The target is an isochorismatase-like domain-containing protein from bacteria.

Target sequence: MTPANAAIVLVDHQPGVLAMASSLPAKTITTNTAVLAKLGEELGIPLVITSTRENLDFLGTNFVEIQKAAPKAYASRIKRAGTLNAFDDKAFVSAVKNTGRPNLIMAGLITDVCLFHSVSSAIKAGYKVYVVADASGSTTTLADAVTYDRMRDMGAIITTTFGVLFELYPNLAIPAGQKAEGIASGAFAQ

Starting nanobody, numbered sequentially along the chain: QVQLVESGGGMVQPGGSLRLSCAASGFTFSGYFMSWVRRAPGKGPEWVSYINTRRNYILYADSVKGRFTISRDNAKNTLYLQMNSLKPEDTALYYCARVNFFSGRFDYWGQGTQVTVSS

Folding the sequences together gives this model.
Amino acid sequence: MTPANAAIVLVDHQPGVLAMASSLPAKTITTNTAVLAKLGEELGIPLVITSTRENLDFLGTNFVEIQKAAPKAYASRIKRAGTLNAFDDKAFVSAVKNTGRPNLIMAGLITDVCLFHSVSSAIKAGYKVYVVADASGSTTTLADAVTYDRMRDMGAIITTTFGVLFELYPNLAIPAGQKAEGIASGAFAQ
Amino acid sequence: QVQLVESGGGMVQPGGSLRLSCAASGFTFSGYFMSWVRRAPGKGPEWVSYINTRRNYILYADSVKGRFTISRDNAKNTLYLQMNSLKPEDTALYYCARVNFFSGRFDYWGQGTQVTVSS
């Protein structure tokens, strides 16, 4: 995938959903999700953000790290009423289609529920899906492991935040690569 | 069988303090978000506070922020509510409730413990 043929899709990165995701440290997930959001905001890769059931007080909206990293995409987020599969929401499907991108870089919470169903539907719809494991999580490490095996069997590529960042921007001698390196360096400091 | 048993209620003057406890049994307590919910006379249930499994995500209703503190001891299967600076409007039956993450509803409740704040 390249910066010209990929879009980023972030599914349900909300404080209440993150509070269920004990398979990784919360700061790992929020830091890596902010890196992905910055690729959209600072480097122009199309970014689709979605949330579920924001009317439930304990879930909240997308966490502050996303709001700070990508305020425009956050403002345009797809607020789903309760569909676990984001692709069952017409506004979400349209937002993804409108990117015009055949490769989707996907992360989300929790891995084996909303993220899994959304990845499954994306593959069935003909997208090439790259799943960012260190910006995702579930209740246990077992839930993640089993779910990533299922996603691989369906044709998804399981990767990491820095794997994506330096696949998109492998030349650190040019301005775009230097900007990507700056984003990575900020995440290391955290 | 899921059981939630609240205790620690009583009568207290305005400005006083109480600590509520909830003993949980019949389920893996450490695996559930828990909540305190109150029901004032003639009113429907009002959530007071939420706490996640790992105690690093805590919410309070605006009416109790800065006065109430929720905590849990997963080794003792016990939920707590420390209530300080109590007001007459805090008078209610206080329930310990288990949160169903997928529905967002409280799927099990205790019998409640009465808190009465009056002069």

All structures here, and all verdicts on whether a change tightens, weakens or preserves binding, are computed rather than measured.

The first step makes two replacements in the binder's CDR2 loop, N52D and T53Q, and the result is predicted to bind more tightly. Asn52 donated or accepted a hydrogen bond at the backbone of target Ala19; Asp52 stays against that residue without the bond. Gln53 just reaches target Ala19 and Met20, where Thr53 had no steady contact. Elsewhere, binder Phe33 loses contact with Met20 and binder Tyr57 with Ala19. These contacts don't explain the gain, and neither replacement can be credited alone. Both are carried forward.

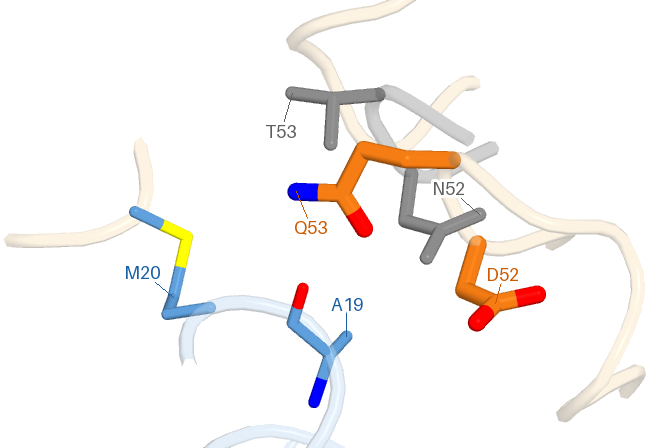
N52D and T53Q beside target Ala19 and Met20, with old side chains in gray, new ones in orange and target residues in blue. Each close-up shows one of several predicted models, with close polar atoms joined by dashes; the text goes by what most predictions agree on, which may be fewer bonds.

Next door in CDR2, R54K leaves predicted binding about the same. Arg54 rests against target Ser22, while the shorter lysine keeps the positive charge but only grazes it. That contact seems to matter little, and the best design so far keeps its arginine.

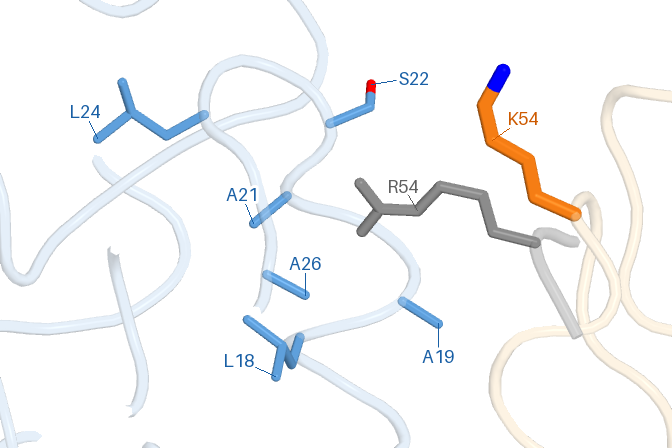
R54K near target Ala19, Ala21 and Ser22.

With G104A in CDR3, the nanobody is predicted to bind more weakly. Gly104 only brushes target Leu56 and Phe58, and alanine's methyl group makes firmer contact with Leu56. The added contact doesn't pay off, perhaps because the loop needs glycine's small size or backbone freedom.

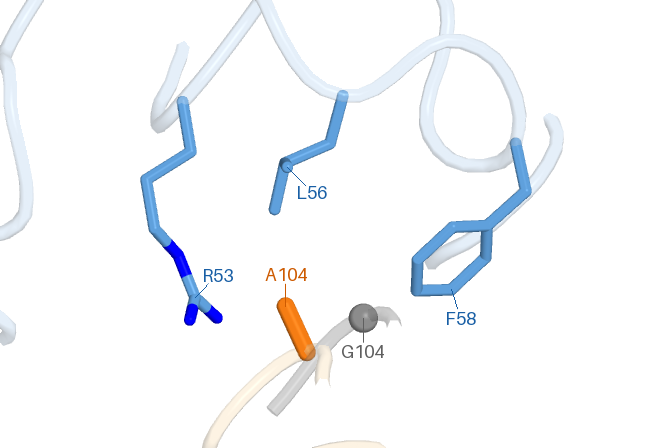
G104A with target Arg53, Leu56 and Phe58.

F33W, in CDR1, is also predicted to bind more weakly. Tryptophan meets the same target residues as phenylalanine: Gly16, Ala19 and Phe58. Around it, binder Tyr57 regains contact with target Ala19, while binder Phe101 loses target Val17. The larger ring may be nudging its neighbors without reaching anything new itself.

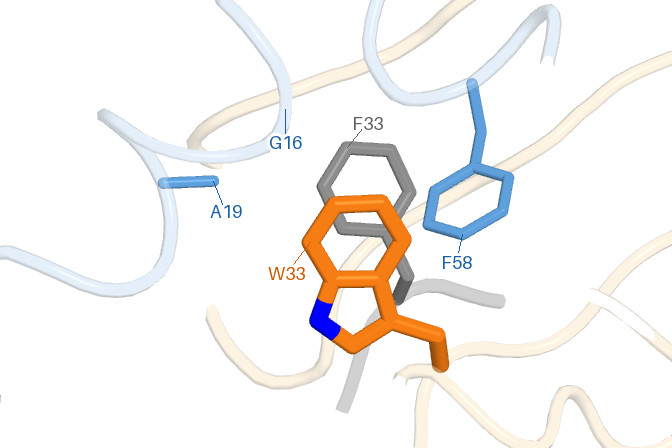
F33W with target Gly16, Ala19 and Phe58.

The next step pairs Y50R in CDR2 with S103F in CDR3, and this variant is predicted to bind far more weakly. Tyr50 lay against target Phe58, and Ser103 lightly touched target Arg53 and Leu56. The variant cannot be placed reliably on the target, so its contacts are unknown. A charge beside Phe58, extra bulk in CDR3 or both could be responsible.

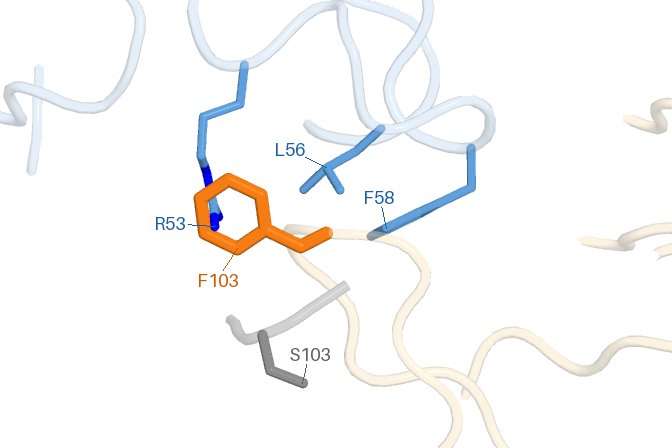
S103F near target Arg53, Leu56 and Phe58, with the variant laid onto the earlier design's pose.

Changing two CDR3 neighbors, F101Y and F102Q, gives a design predicted to bind much more weakly. Phe101 sat among target Val17, Met20, Phe58 and Leu59, and the backbone of Phe102 formed a hydrogen bond with target Arg53. No trustworthy model of the new complex emerges. Tyrosine's hydroxyl may be unwelcome in that greasy patch, but its effect can't be separated from losing the ring at 102.

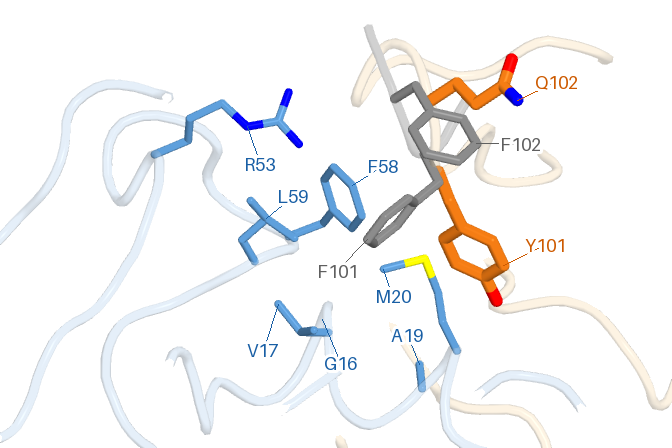
F101Y and F102Q with target Val17, Met20, Arg53, Phe58 and Leu59.

Back in CDR2, the combination of Q53N and R54K is predicted to bind far more weakly. Gln53 skimmed target Ala19 and Met20 and Arg54 leaned on target Ser22, but the variant's position is too uncertain to read. Since R54K alone made little difference, suspicion falls on Q53N or on the pairing. Such modest contacts don't account for so large a drop.

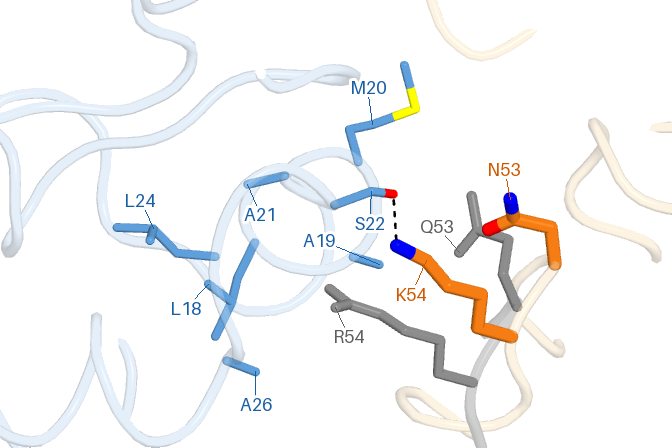
Q53N and R54K near target Ala19, Met20 and Ser22.

G104W puts the largest side chain in place of the CDR3 glycine, and the design is predicted to bind far more weakly. Where glycine sat just within reach of target Leu56 and Phe58, tryptophan yields no dependable bound structure. Together with the alanine result, this suggests that the position has little tolerance for a side chain.

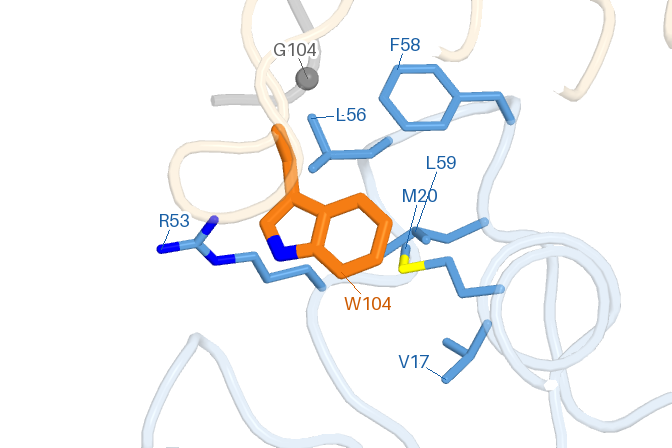
G104W with target Arg53, Leu56, Phe58 and Leu59.

After Y57F removes a hydroxyl from CDR2, the nanobody is predicted to bind more weakly. Both rings lie against target Pro15 and Gly16, and phenylalanine adds contact with target Phe58, so lost packing isn't the explanation. In the starting model, Tyr57 also forms a hydrogen bond to the backbone of Phe58. Losing that option may be the cost, although the bond doesn't appear in every model with tyrosine.

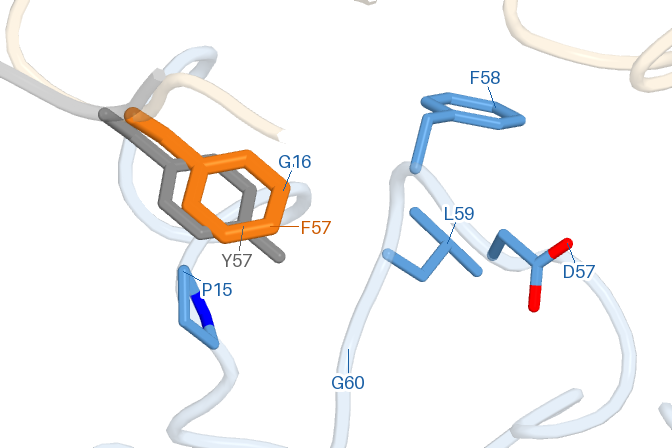
Y57F with target Pro15, Gly16 and Phe58.

The CDR3 variant N100P is predicted to bind much more weakly. Asn100 makes only glancing contact with target Phe58, and the proline version has no clear placement. Proline restricts the backbone and removes its amide hydrogen, which could distort the loop just before binder Phe101.

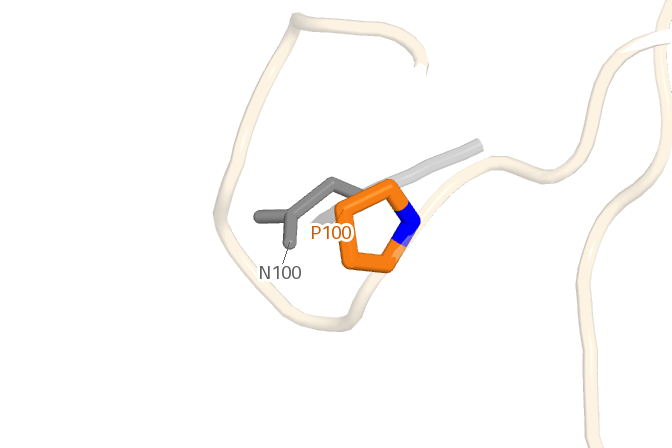
N100P, with no target residue close enough to be drawn.

Trimming the CDR1 ring with F33A produces a design predicted to bind far more weakly. Phe33 spanned target Gly16, Ala19 and Phe58, a surface that a methyl group is unlikely to cover, though the new contacts can't be modelled reliably. With tryptophan also unfavorable, phenylalanine looks like the best fit of the three.

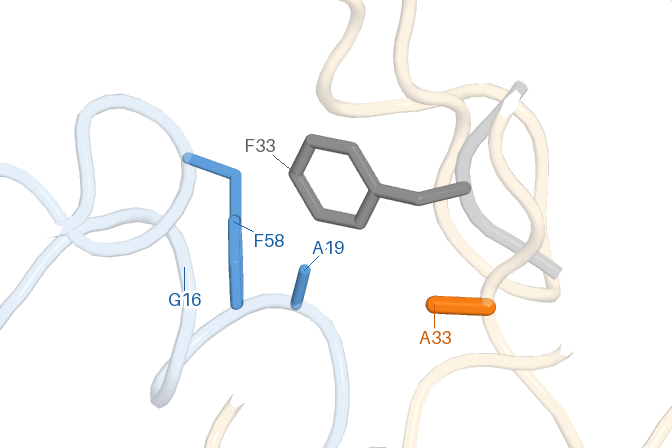
F33A with target Gly16, Ala19 and Phe58.

Enlarging a CDR3 ring with F101W produces a design predicted to bind more tightly. Trp101 keeps phenylalanine's contacts with target Val17, Met20, Phe58 and Leu59 and adds a hydrogen bond to the backbone of target Gly16. The indole probably suits this site because it offers both a broad nonpolar face and an NH that can donate to a backbone carbonyl. This becomes the best design so far.

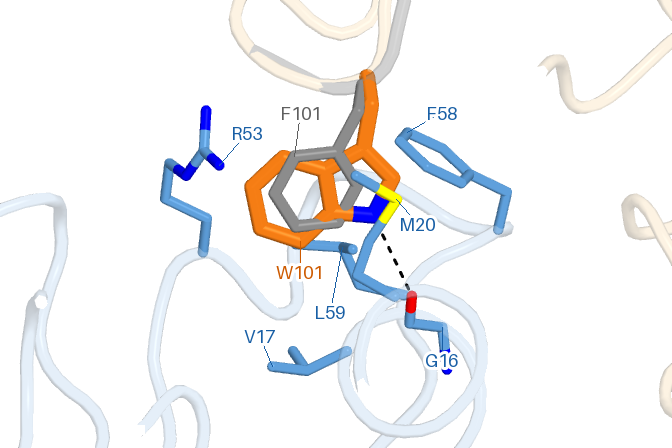
F101W among target Gly16, Val17, Met20, Phe58 and Leu59.

At the same position, W101I is predicted to bind far more weakly. Isoleucine holds on to target Met20 alone, giving up Val17, Phe58, Leu59 and the bond to Gly16. Being hydrophobic is apparently not enough, and the patch seems to need the reach of a flat aromatic ring.

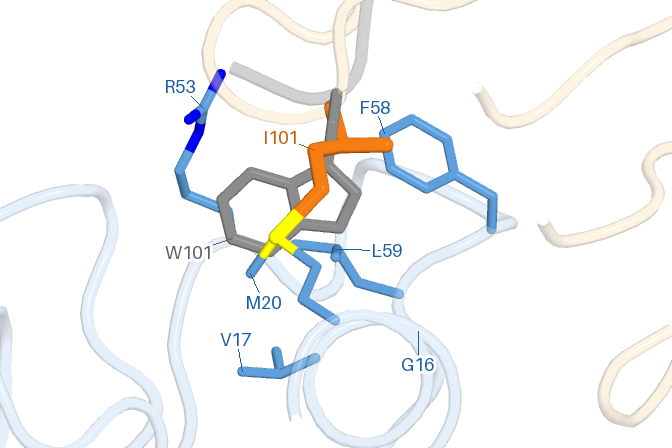
W101I among target Gly16, Val17, Met20, Phe58 and Leu59.

When Y57Q in CDR2 is combined with S103W in CDR3, the nanobody is predicted to bind much more weakly. In the best design so far, Tyr57 touches target Pro15, Gly16 and Phe58 and hydrogen bonds to the Phe58 backbone, while Ser103 sits at the fringe of target Arg53 and Leu56. The variant gives no credible complex. Losing one ring or having to accommodate the other could each do harm.

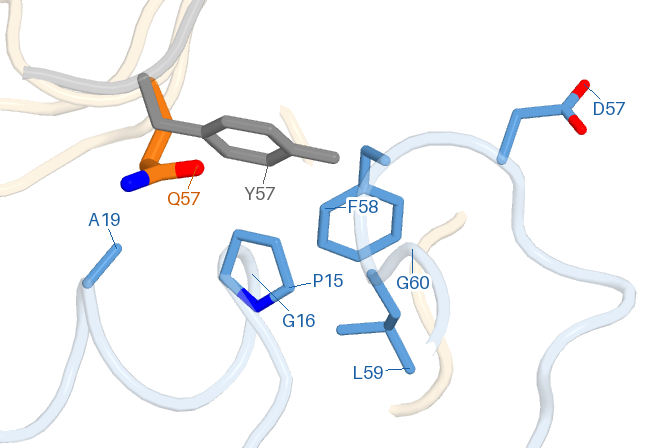
Y57Q near target Pro15, Gly16 and Phe58, with the variant laid onto the earlier design's pose.

R55G removes a long, charged side chain from CDR2, and the result is predicted to bind more tightly. Neither residue has a steady contact with the target, and neighboring binder Arg54 loses its contact with target Ser22. The contacts therefore don't explain the gain, though glycine might let the loop turn more comfortably. The replacement is carried forward.

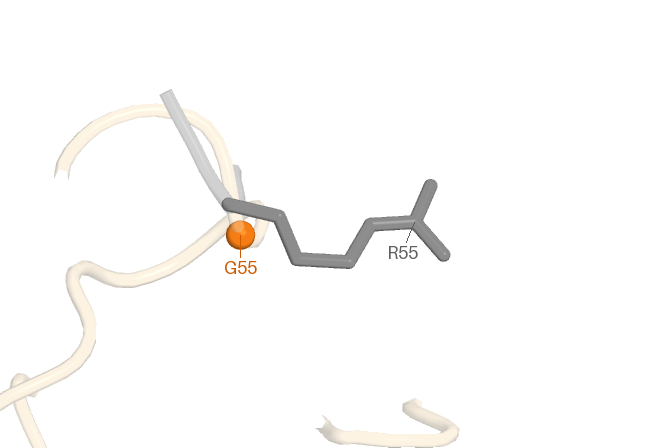
R55G, with no target residue close enough to be drawn.

Tried on its own in CDR2, Y50R is predicted to bind far more weakly. Tyr50's ring lay against target Phe58, and with arginine there the binder can't be positioned with confidence. A flexible, charged side chain is presumably a poor substitute in this aromatic contact. It may have been enough to sink the earlier pairing with S103F, whose own effect remains unknown.

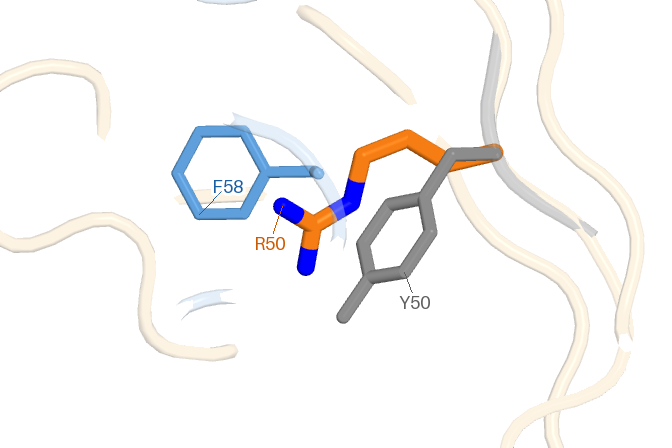
Y50R beside target Phe58, with the variant laid onto the earlier design's pose.

A step joining Y57H in CDR2 with G104I in CDR3 gives a variant predicted to bind much more weakly. It alters both the tyrosine that lay on target Pro15, Gly16 and Phe58 and the glycine near target Leu56, and the new contacts are unresolved. Single replacements at each position were already unfavorable, so either or both could contribute.

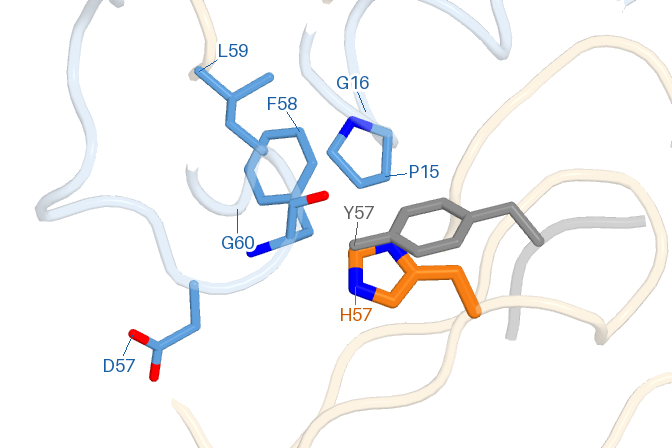
Y57H with target Pro15, Gly16 and Phe58.

With W101F returning phenylalanine to CDR3, the design is predicted to bind more weakly. Phe101 still meets target Met20, Phe58 and Leu59, but lacks the Val17 contact and the hydrogen bond to Gly16. This supports the earlier reading of the indole's advantage, and Trp101 stays.

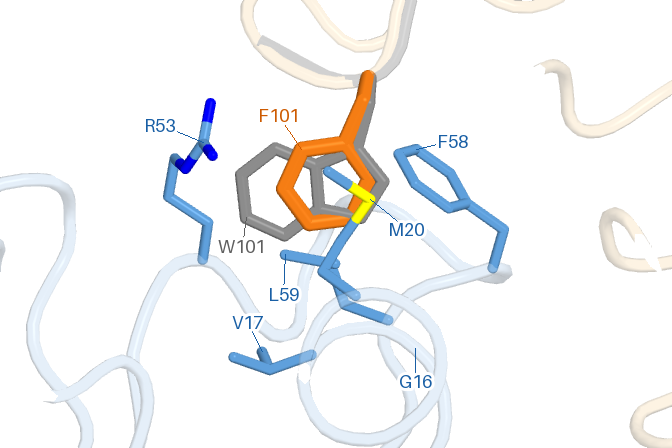
W101F among target Gly16, Val17, Met20, Phe58 and Leu59.

The best design of the series carries N52D, T53Q, R55G and F101W. It is predicted to bind far more tightly than the start, with moderate confidence in the modelled interface.

Final sequence: QVQLVESGGGMVQPGGSLRLSCAASGFTFSGYFMSWVRRAPGKGPEWVSYIDQRGNYILYADSVKGRFTISRDNAKNTLYLQMNSLKPEDTALYYCARVNWFSGRFDYWGQGTQVTVSS

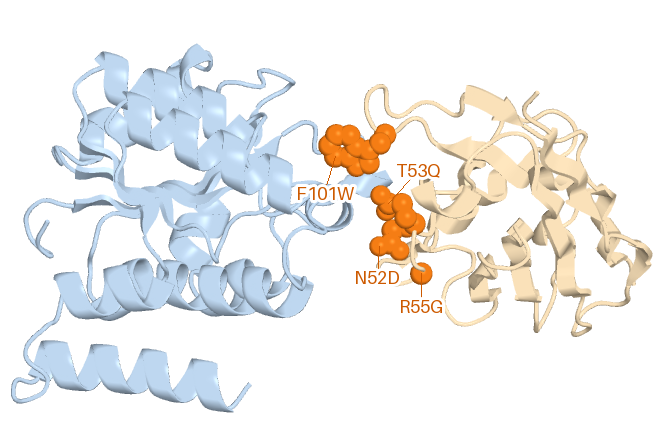
The final complex, with the target in pale blue, the binder in pale orange and side chains that differ from the start as orange spheres.

The predictions favor a binder that surrounds target Phe58 and covers the helical stretch from Pro15 to Met20 with aromatic side chains. On the binder, position 101 does best with tryptophan, which combines nonpolar packing with a hydrogen bond to the target backbone; phenylalanine is weaker and isoleucine much weaker. Position 33 favors phenylalanine over both tryptophan and alanine, and positions 50 and 57 favor tyrosine, with even the hydroxyl seeming to count at 57.

Around this core, binder Val99 also touches target Phe58, framework Trp47 and Leu59 meet target Asp57, and the backbone of binder Phe102 hydrogen bonds to target Arg53, though none of these was varied alone. In CDR2, the predictions favor Asp52 with Gln53, and glycine at 55, for reasons the contacts don't reveal. They argue against arginine at 50, proline at 100, a side chain in place of Gly104, and trading the central aromatic rings for smaller residues.